# A nanobody against a TonB-dependent receptor

The target is a TonB-dependent receptor from Mucilaginibacter paludis, possibly a single domain of it. All structures and outcomes here are model predictions, untested by experiment.

Target sequence: MYRNSNGSCTYSIVRSTSNADPVVTGKIYEYGTTVALKTTGAIRVDGKVMGKTDAEGKFSFALQPGTYRFEAVGIPYQTFETQKIKVESSDSIKLNIYVKLYKNPLQ

Starting nanobody: QVQLQESGGGLVQAGGSLRLSCAASGTTSSIDFMGWYRQAPGKERELVAGIASSGYTYYADSVKSRFTISRDNAKNTVYLQMNSLKPEDTAVYYCAAFVFEDYFRRYWGQGTQVTVSS

Co-folded model of the target and the binder:
């Protein structure tokens, strides 16, 4: 469990022998619940959108091996950035992110 | 690229109503969220209401039950019906469109003044 003022995340890694590009899958929730975010959200790496959430808050994308912080974005939710996560070839990463609503939507 | 054209602002007495319109043109199929921000003098621009491509609607607590956002997909237009207006609603209202693809692009209209007299 990793958390900060904007939210929290959990992740797990399963490596396979398929020698495929690593894949990140998961879901974005409203913080403190099991309810998916109510708007379309996205996962970014270095400002680039890697994938958008579906109607159930799920995302899935492939990427190159490396060490990343993943950003979850969605209006009107706080932007949440994960810790550094090392991603290796053939990794299957399950990443679940819990984002807080923007506390003062008028500001 | 997306262009936004706002209309419908004006002067109204407290308790009155206004309807704002925002027509989008350009690559409108890429828009993930459209909404209305407002900025009162000396304050930061703030999200008031919005509608996601999924159909989800958001309202700030200060405007819930009084404001209604809607969308006409045939016209690529979003409307904000503002009822029971208060002097505190006085602000410049900006239409915004958000595109998460690429690098989280944001597009703004020029703004329309809403003034609510007591």
């Amino acid at each position: 469990m990793y958390r900060n003022s904007n939210g929290s995340c959990t992740y797990s890694i399963v490596r396979s022998t398929s020698n495929a590009d690593p894949v990140v899958t998961g879901k974005i929730y409203e913080y403190g619940t099991t309810v998916a975010l109510k708007t379309t959200g996205a996962i970014r790496v270095d400002g680039k959108v890697m994938g958008k959430t579906d109607a159930e808050g799920k995302f899935s994308f492939a990427l190159q091996p490396g060490t990343y912080r993943f950003e979850a974005v969605g209006i009107p939710y706080q932007t949440f950035e994960t810790q550094k996560i090392k991603v290796e070839s053939s990794d299957s990463i399950k990443l679940n992110i819990y984002v807080k609503l923007y506390k003062n939507p008028l500001q | 690229q997306v262009q936004l054209q706002e209309s419908g602002g004006g002067l109204v007495q407290a308790g009155g109503s206004l309807r704002l319109s925002c027509a989008a043109s350009g690559t409108t199929s890429s828009i993930d969220f459209m909404g209305w921000y407002r900025q009162a003098p000396g304050k930061e621009r703030e999200l008031v209401a919005g509608i996601a491509s999924s159909g989800y609607t958001y309202y700030a607590d200060s405007v819930k039950s009084r404001f209604t956002i809607s969308r006409d997909n045939a016209k690529n237009t979003v409307y904000l019906q503002m009822n029971s207006l208060k002097p505190e609603d006085t602000a410049v209202y900006y239409c915004a469109a958000f595109v998460f693809e690429d690098y989280f692009r944001r597009y703004w209209g020029q703004g329309t003044q809403v003034t609510v007299s007591s």

Residues are numbered sequentially along each chain, not by an antibody scheme.

In CDR1, the nanobody's Asp32 forms a salt bridge with target Lys52, and Phe33 rests on target Thr39 and Ile75. From CDR2, Ala52 touches target Thr39, Tyr56 covers target Lys38 and Thr39, and Tyr58 meets target Pro76. CDR3 stretches from target Ile75 across to the strand bearing target Lys48 and Val49.

Each mutant is compared with the parent, the best design so far. Mutated positions always belong to the nanobody.

## Mutant 1

In CDR3, phenylalanine 100 goes to isoleucine and tyrosine 103 to phenylalanine. Phe100 lies against target Thr40, Gly41, Ala42, Lys52 and Gly74, and Tyr103 against target Gly47 and Lys48.

The pair is computed to be favorable and becomes the parent. Ile100 keeps target Thr40 and Gly41 and adds a backbone hydrogen bond to target Lys52, while Phe103 preserves the tyrosine's contacts. The smaller isoleucine may let the loop settle closer, though neither mutation can be credited alone.

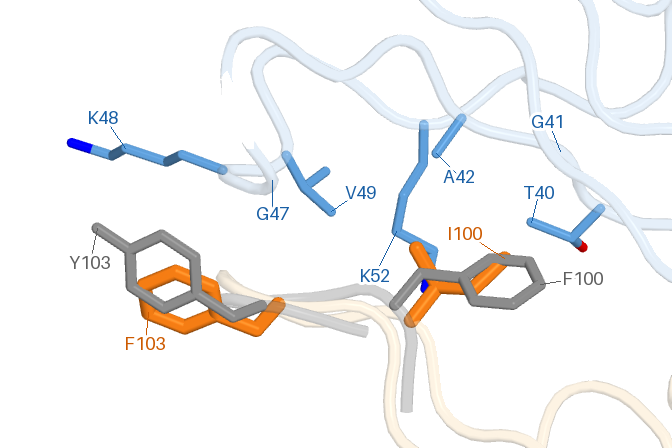
Phenylalanine 100 to isoleucine and tyrosine 103 to phenylalanine near target Thr40, Gly41, Lys48 and Lys52, with old side chains gray, new ones orange and target residues blue. Only one of the repeated predictions is pictured each time, with dashes for its possible hydrogen bonds; the discussion ignores those that don't recur across predictions.

## Mutant 2

This mutant combines phenylalanine 33 to methionine with isoleucine 100 to leucine. In the parent, Phe33 touches target Ile75, and Ile100 sits on target Thr40 and Gly41.

By the model, it is far less likely to bind, and no reliable pose emerges. Both replacements are hydrophobic, so shape may matter at one or both sites.

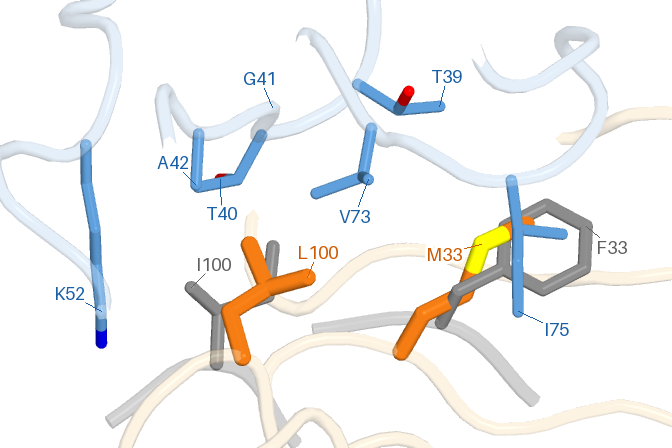
Phenylalanine 33 to methionine and isoleucine 100 to leucine, with target Thr39, Thr40, Gly41 and Ile75.

## Mutant 3

Two CDR1 neighbors change: aspartate 32 to tyrosine and phenylalanine 33 to tyrosine. Asp32 touches target Thr40 and pairs with target Lys52, while Phe33 contacts target Ile75.

The result is computed to be strongly unfavorable. The nanobody cannot be placed with confidence. Losing the salt bridge is a plausible cause, as is crowding from the larger side chains.

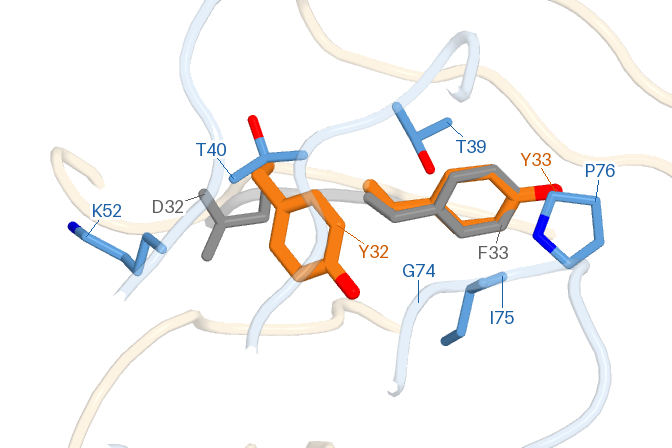
Aspartate 32 to tyrosine and phenylalanine 33 to tyrosine, with target Thr40, Lys52 and Ile75.

## Mutant 4

The single mutation is phenylalanine 98 to aspartate, in CDR3, where the ring leans on target Ile75.

Binding becomes much less likely, by the model, and the pose is unresolved. This parent may depend on the ring's hydrophobic contact, which a short, charged side chain would replace poorly.

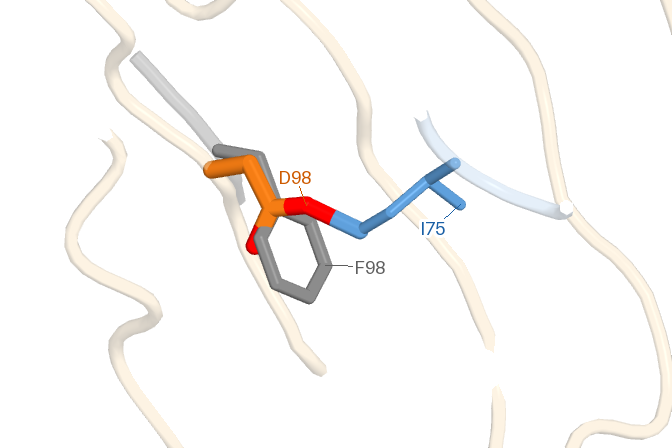
Phenylalanine 98 to aspartate beside target Ile75.

## Mutant 5

CDR3 takes aspartate 102 to tyrosine and phenylalanine 104 to tyrosine. Asp102 only grazes target Gly47, Lys48 and Val49, and Phe104 rests on target Ile75.

This mutant is more likely to bind, by the model, and is carried forward. Tyr102 lies along target Lys48 and hydrogen bonds to it, while its backbone pairs with that of target Val49. Tyr104 meets target Val73 and hydrogen bonds to the backbone of target Ile75.

Elsewhere, framework Glu44 gains a hydrogen bond to target Asn104, and Ser54 loses one to the backbone of target Lys38. Tyrosine's mix of packing and hydrogen bonding probably suits these partly polar surfaces, but the two contributions cannot be separated.

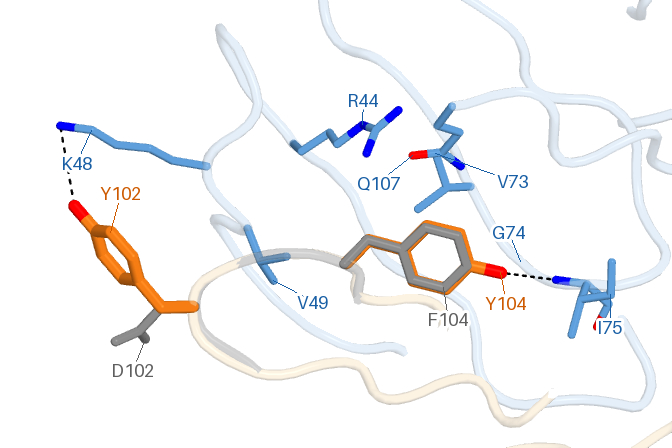
Aspartate 102 to tyrosine and phenylalanine 104 to tyrosine, with target Lys48, Val49, Val73 and Ile75.

## Mutant 6

Next is tyrosine 104 to tryptophan, replacing the ring on target Val73 and the hydrogen bond to the backbone of target Ile75.

The exchange is computed to be unfavorable. Trp104 spreads over target Val73, Gly74 and Ile75 without that bond, and the nanobody's Tyr102 loses its bond to target Lys48. Broader packing apparently does not repay the polar contacts.

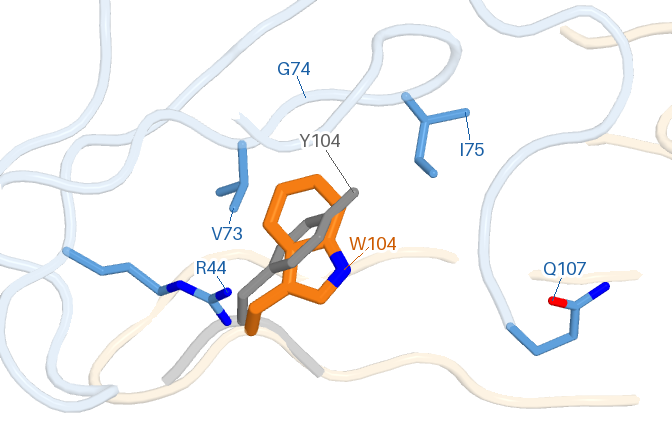
Tyrosine 104 to tryptophan, with target Val73, Gly74 and Ile75.

## Mutant 7

The mutations are tyrosine 58 to arginine and phenylalanine 98 to leucine. Tyr58 lies on target Pro76 and Leu101, and Phe98 on target Ile75.

Together they are computed to be highly unfavorable. Arg58 keeps target Pro76, forms a salt bridge with target Glu30 and hydrogen bonds to target Tyr77, while Leu98 still touches target Ile75. However, Ile100 loses target Gly41 and its backbone bond to target Lys52, and Glu44 loses its bond to target Asn104. The new polar contacts may come at the cost of CDR3's seating.

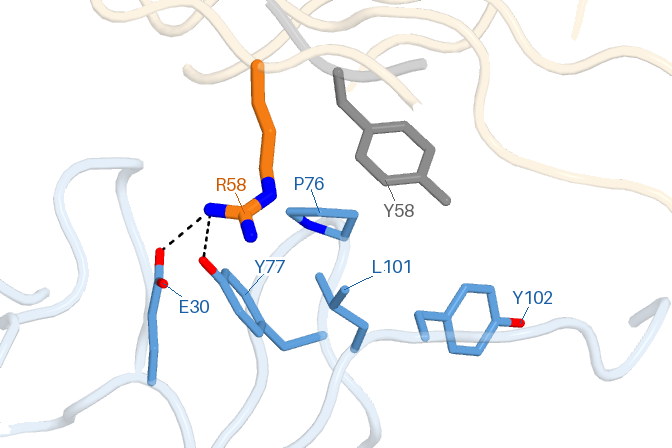
Tyrosine 58 to arginine, with target Glu30, Pro76, Tyr77 and Leu101.

## Mutant 8

Here phenylalanine 33 to leucine accompanies isoleucine 100 to leucine. Phe33 contacts target Thr39 and Ile75, and Ile100 now spans target Thr40, Gly41, Ala42, Val49 and Lys52.

The model finds this mutant far less likely to bind and offers no dependable pose. Leucine is neither flat like phenylalanine nor branched near the backbone like isoleucine, and either difference could spoil the fit.

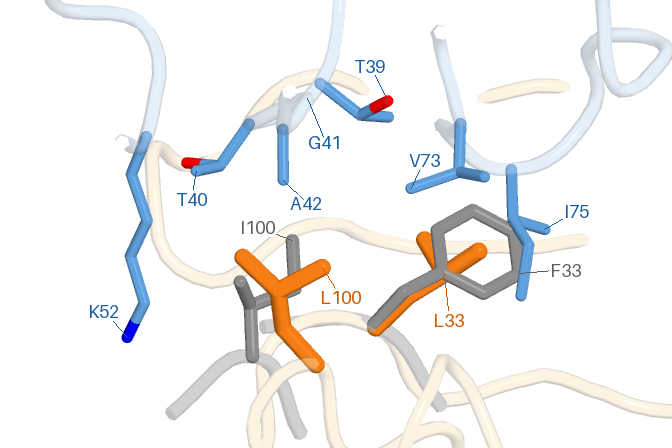
Phenylalanine 33 to leucine and isoleucine 100 to leucine, with target Thr39, Thr40, Ala42 and Ile75.

## Mutant 9

Phenylalanine 98 to aspartate returns, on the parent carrying Tyr102 and Tyr104. The ring again touches target Ile75.

This time the mutation is computed to be favorable, and the mutant becomes the parent. Asp98 stays against target Ile75 with no new polar partner, so the contacts do not explain the gain. The contrast with mutant 4 suggests that the tyrosines anchor CDR3 well enough to make the ring dispensable.

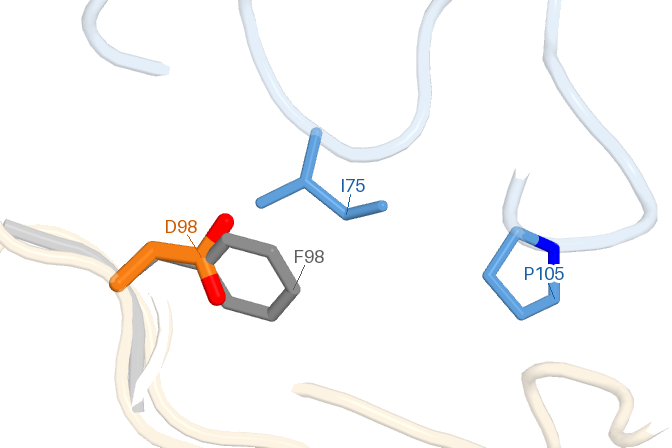
Phenylalanine 98 to aspartate, with target Ile75 and Pro105.

## Mutant 10

Tyrosine 56 to arginine is paired with isoleucine 100 to aspartate. Tyr56 covers target Lys38 and Thr39, and Ile100 occupies the patch around target Ala42 and Val49.

The pair is computed to be very unfavorable, leaving no credible pose. Arginine may be repelled by target Lys38, and aspartate would bring charge onto a largely uncharged patch. Either could be responsible.

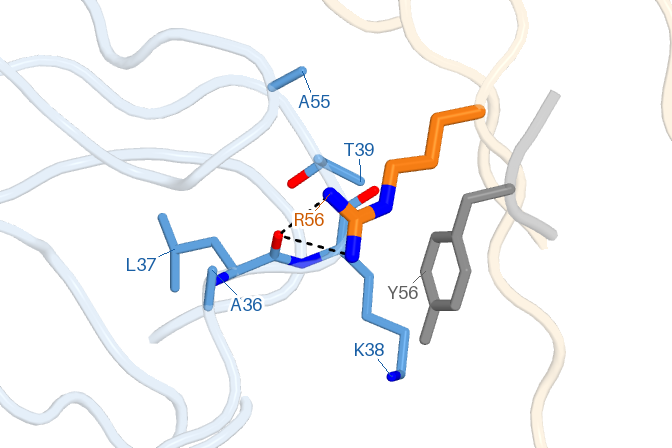
Tyrosine 56 to arginine, with target Leu37, Lys38 and Thr39.

## Mutant 11

Late in CDR3 comes arginine 106 to asparagine. The arginine only brushes target Ile75 and Pro105.

By the model, the mutant is less likely to bind. Asn106 remains marginally in touch with target Ile75, and framework Leu47 gains contact with target Tyr102. These changes give no clear reason for the decline.

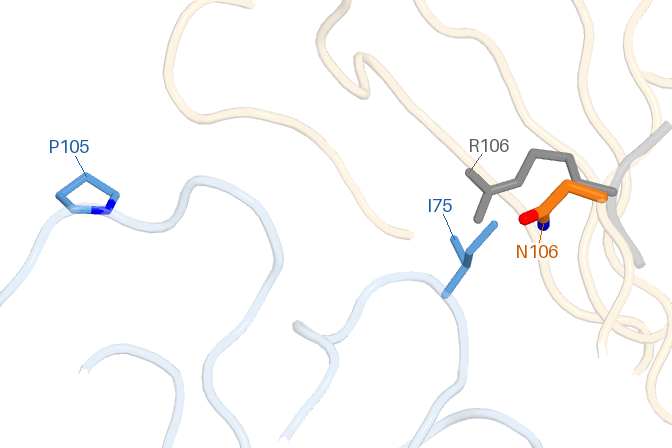
Arginine 106 to asparagine, with target Ile75 and Pro105.

## Mutant 12

The mutation is tyrosine 104 to methionine, at the residue linking target Val73 and the backbone of target Ile75.

It is computed to be markedly unfavorable. Met104 keeps target Val73 but lacks the hydrogen bond. Ile100 also loses target Thr40 and Gly41, and Leu47 loses target Pro76, suggesting that the tyrosine steadies the wider interface.

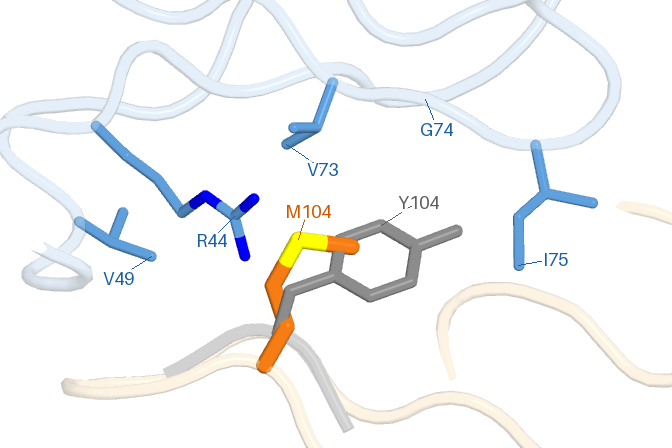
Tyrosine 104 to methionine, with target Val73, Gly74 and Ile75.

## Mutant 13

Isoleucine 100 to tyrosine alters the side chain nestled among target Thr40, Gly41, Ala42, Val49 and Lys52.

The mutant is much less likely to bind, by the model, and has no trustworthy pose. The starting design accommodates phenylalanine here, so the trouble may be the added hydroxyl, or less room in the altered loop.

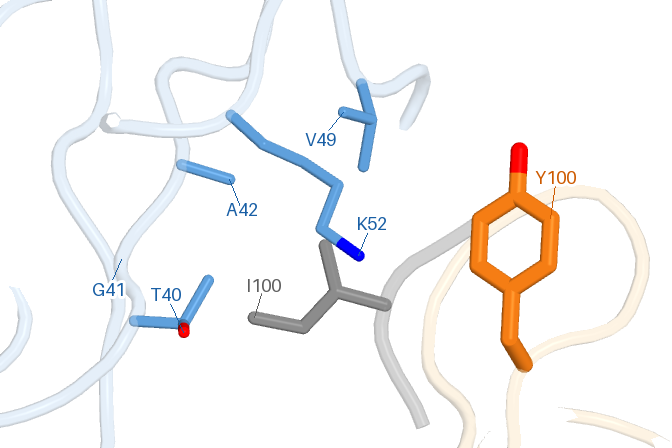
Isoleucine 100 to tyrosine, laid onto the parent's pose, with target Thr40, Ala42, Val49 and Lys52.

## Mutant 14

This mutant carries aspartate 98 to serine and tyrosine 104 to serine. Both original residues contact target Ile75, and Tyr104 also meets target Val73.

The combination is computed to be heavily unfavorable, and its placement is uncertain. Serine is probably too short to do the tyrosine's work, though the change at 98 may also contribute.

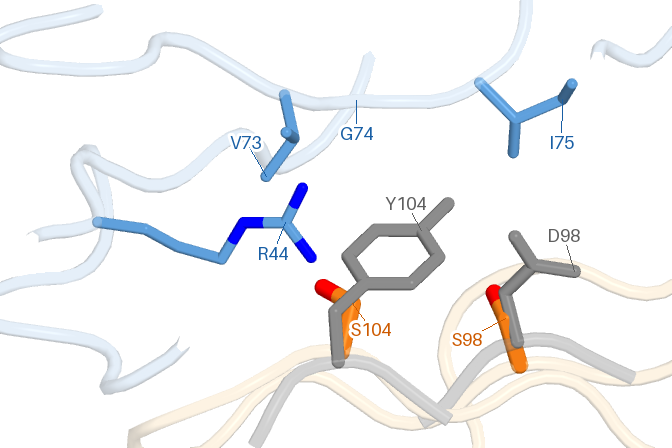
Aspartate 98 to serine and tyrosine 104 to serine, laid onto the parent's pose, with target Val73 and Ile75.

## Mutant 15

Tyrosine 58 to arginine now appears alone, replacing the CDR2 ring on target Pro76.

The model makes binding far less likely and settles on no pose. Aromatic rings pack well against proline, and a flexible, charged chain is probably a poor substitute. This mutation may also account for much of mutant 7's decline.

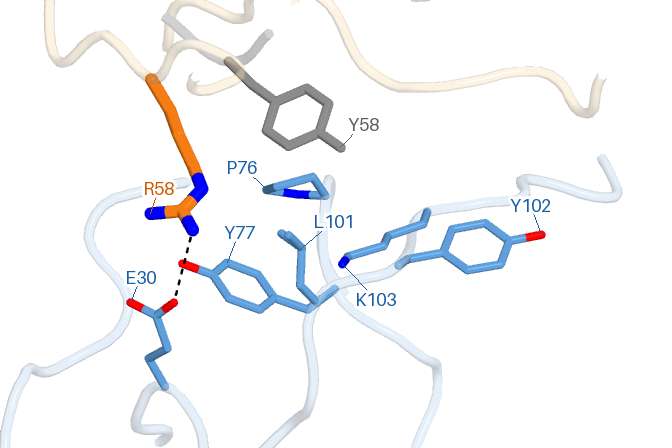
Tyrosine 58 to arginine, with target Glu30, Pro76 and Tyr77.

## Mutant 16

Phenylalanine 33 to leucine is made by itself, where the ring touches target Thr39, Ile75 and Pro76.

It is computed to be sharply unfavorable, with no convincing pose. The broad ring seems necessary to bridge these two target loops, so the leucines at 100 in mutants 2 and 8 cannot be judged independently.

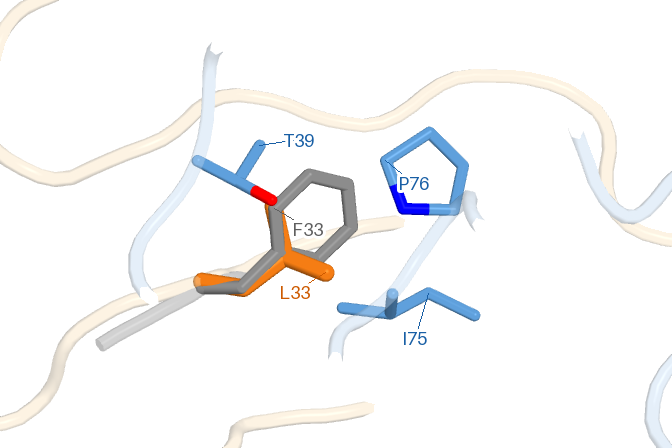
Phenylalanine 33 to leucine, laid onto the parent's pose, with target Thr39, Ile75 and Pro76.

## The final design and what the target wants

The best design is mutant 9, carrying Asp98, Ile100, Tyr102, Phe103 and Tyr104. By the model it is far more likely to bind than the start, although confidence in its interface is only moderate.

Final nanobody: QVQLQESGGGLVQAGGSLRLSCAASGTTSSIDFMGWYRQAPGKERELVAGIASSGYTYYADSVKSRFTISRDNAKNTVYLQMNSLKPEDTAVYYCAADVIEYFYRRYWGQGTQVTVSS

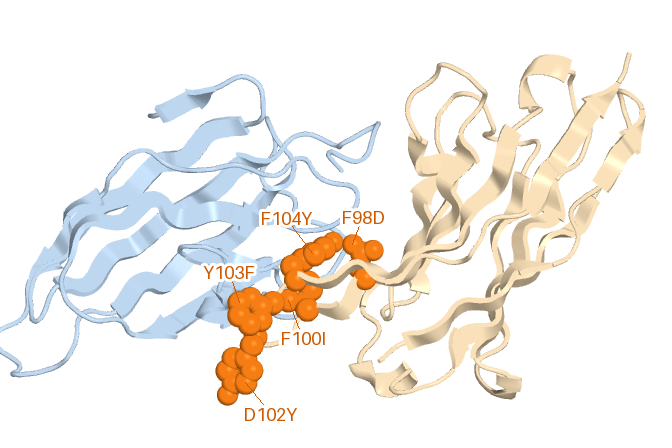
The final complex, with the target pale blue, the nanobody pale orange and side chains that differ from the start as orange spheres.

The predictions favor aromatic cover for the target's loops: Phe33 across target Thr39, Ile75 and Pro76, Tyr58 on target Pro76, and probably Tyr56 on target Lys38. In CDR3 they favor a compact hydrophobic residue at 100, aromatics at 102 and 103 along the target's Lys48 strand, and tyrosine at 104 to bond with the backbone of target Ile75. Asp32, paired with target Lys52, and Arg106 appear worth keeping. Aspartate at 98 is favored only with Tyr102 and Tyr104 present.

The predictions argue against leucine at 33, arginine at 58, tyrosine at 100, and tryptophan or methionine at 104. On this target, additional contacts appear to be a poor trade when they cost CDR3 its hydrogen bonds.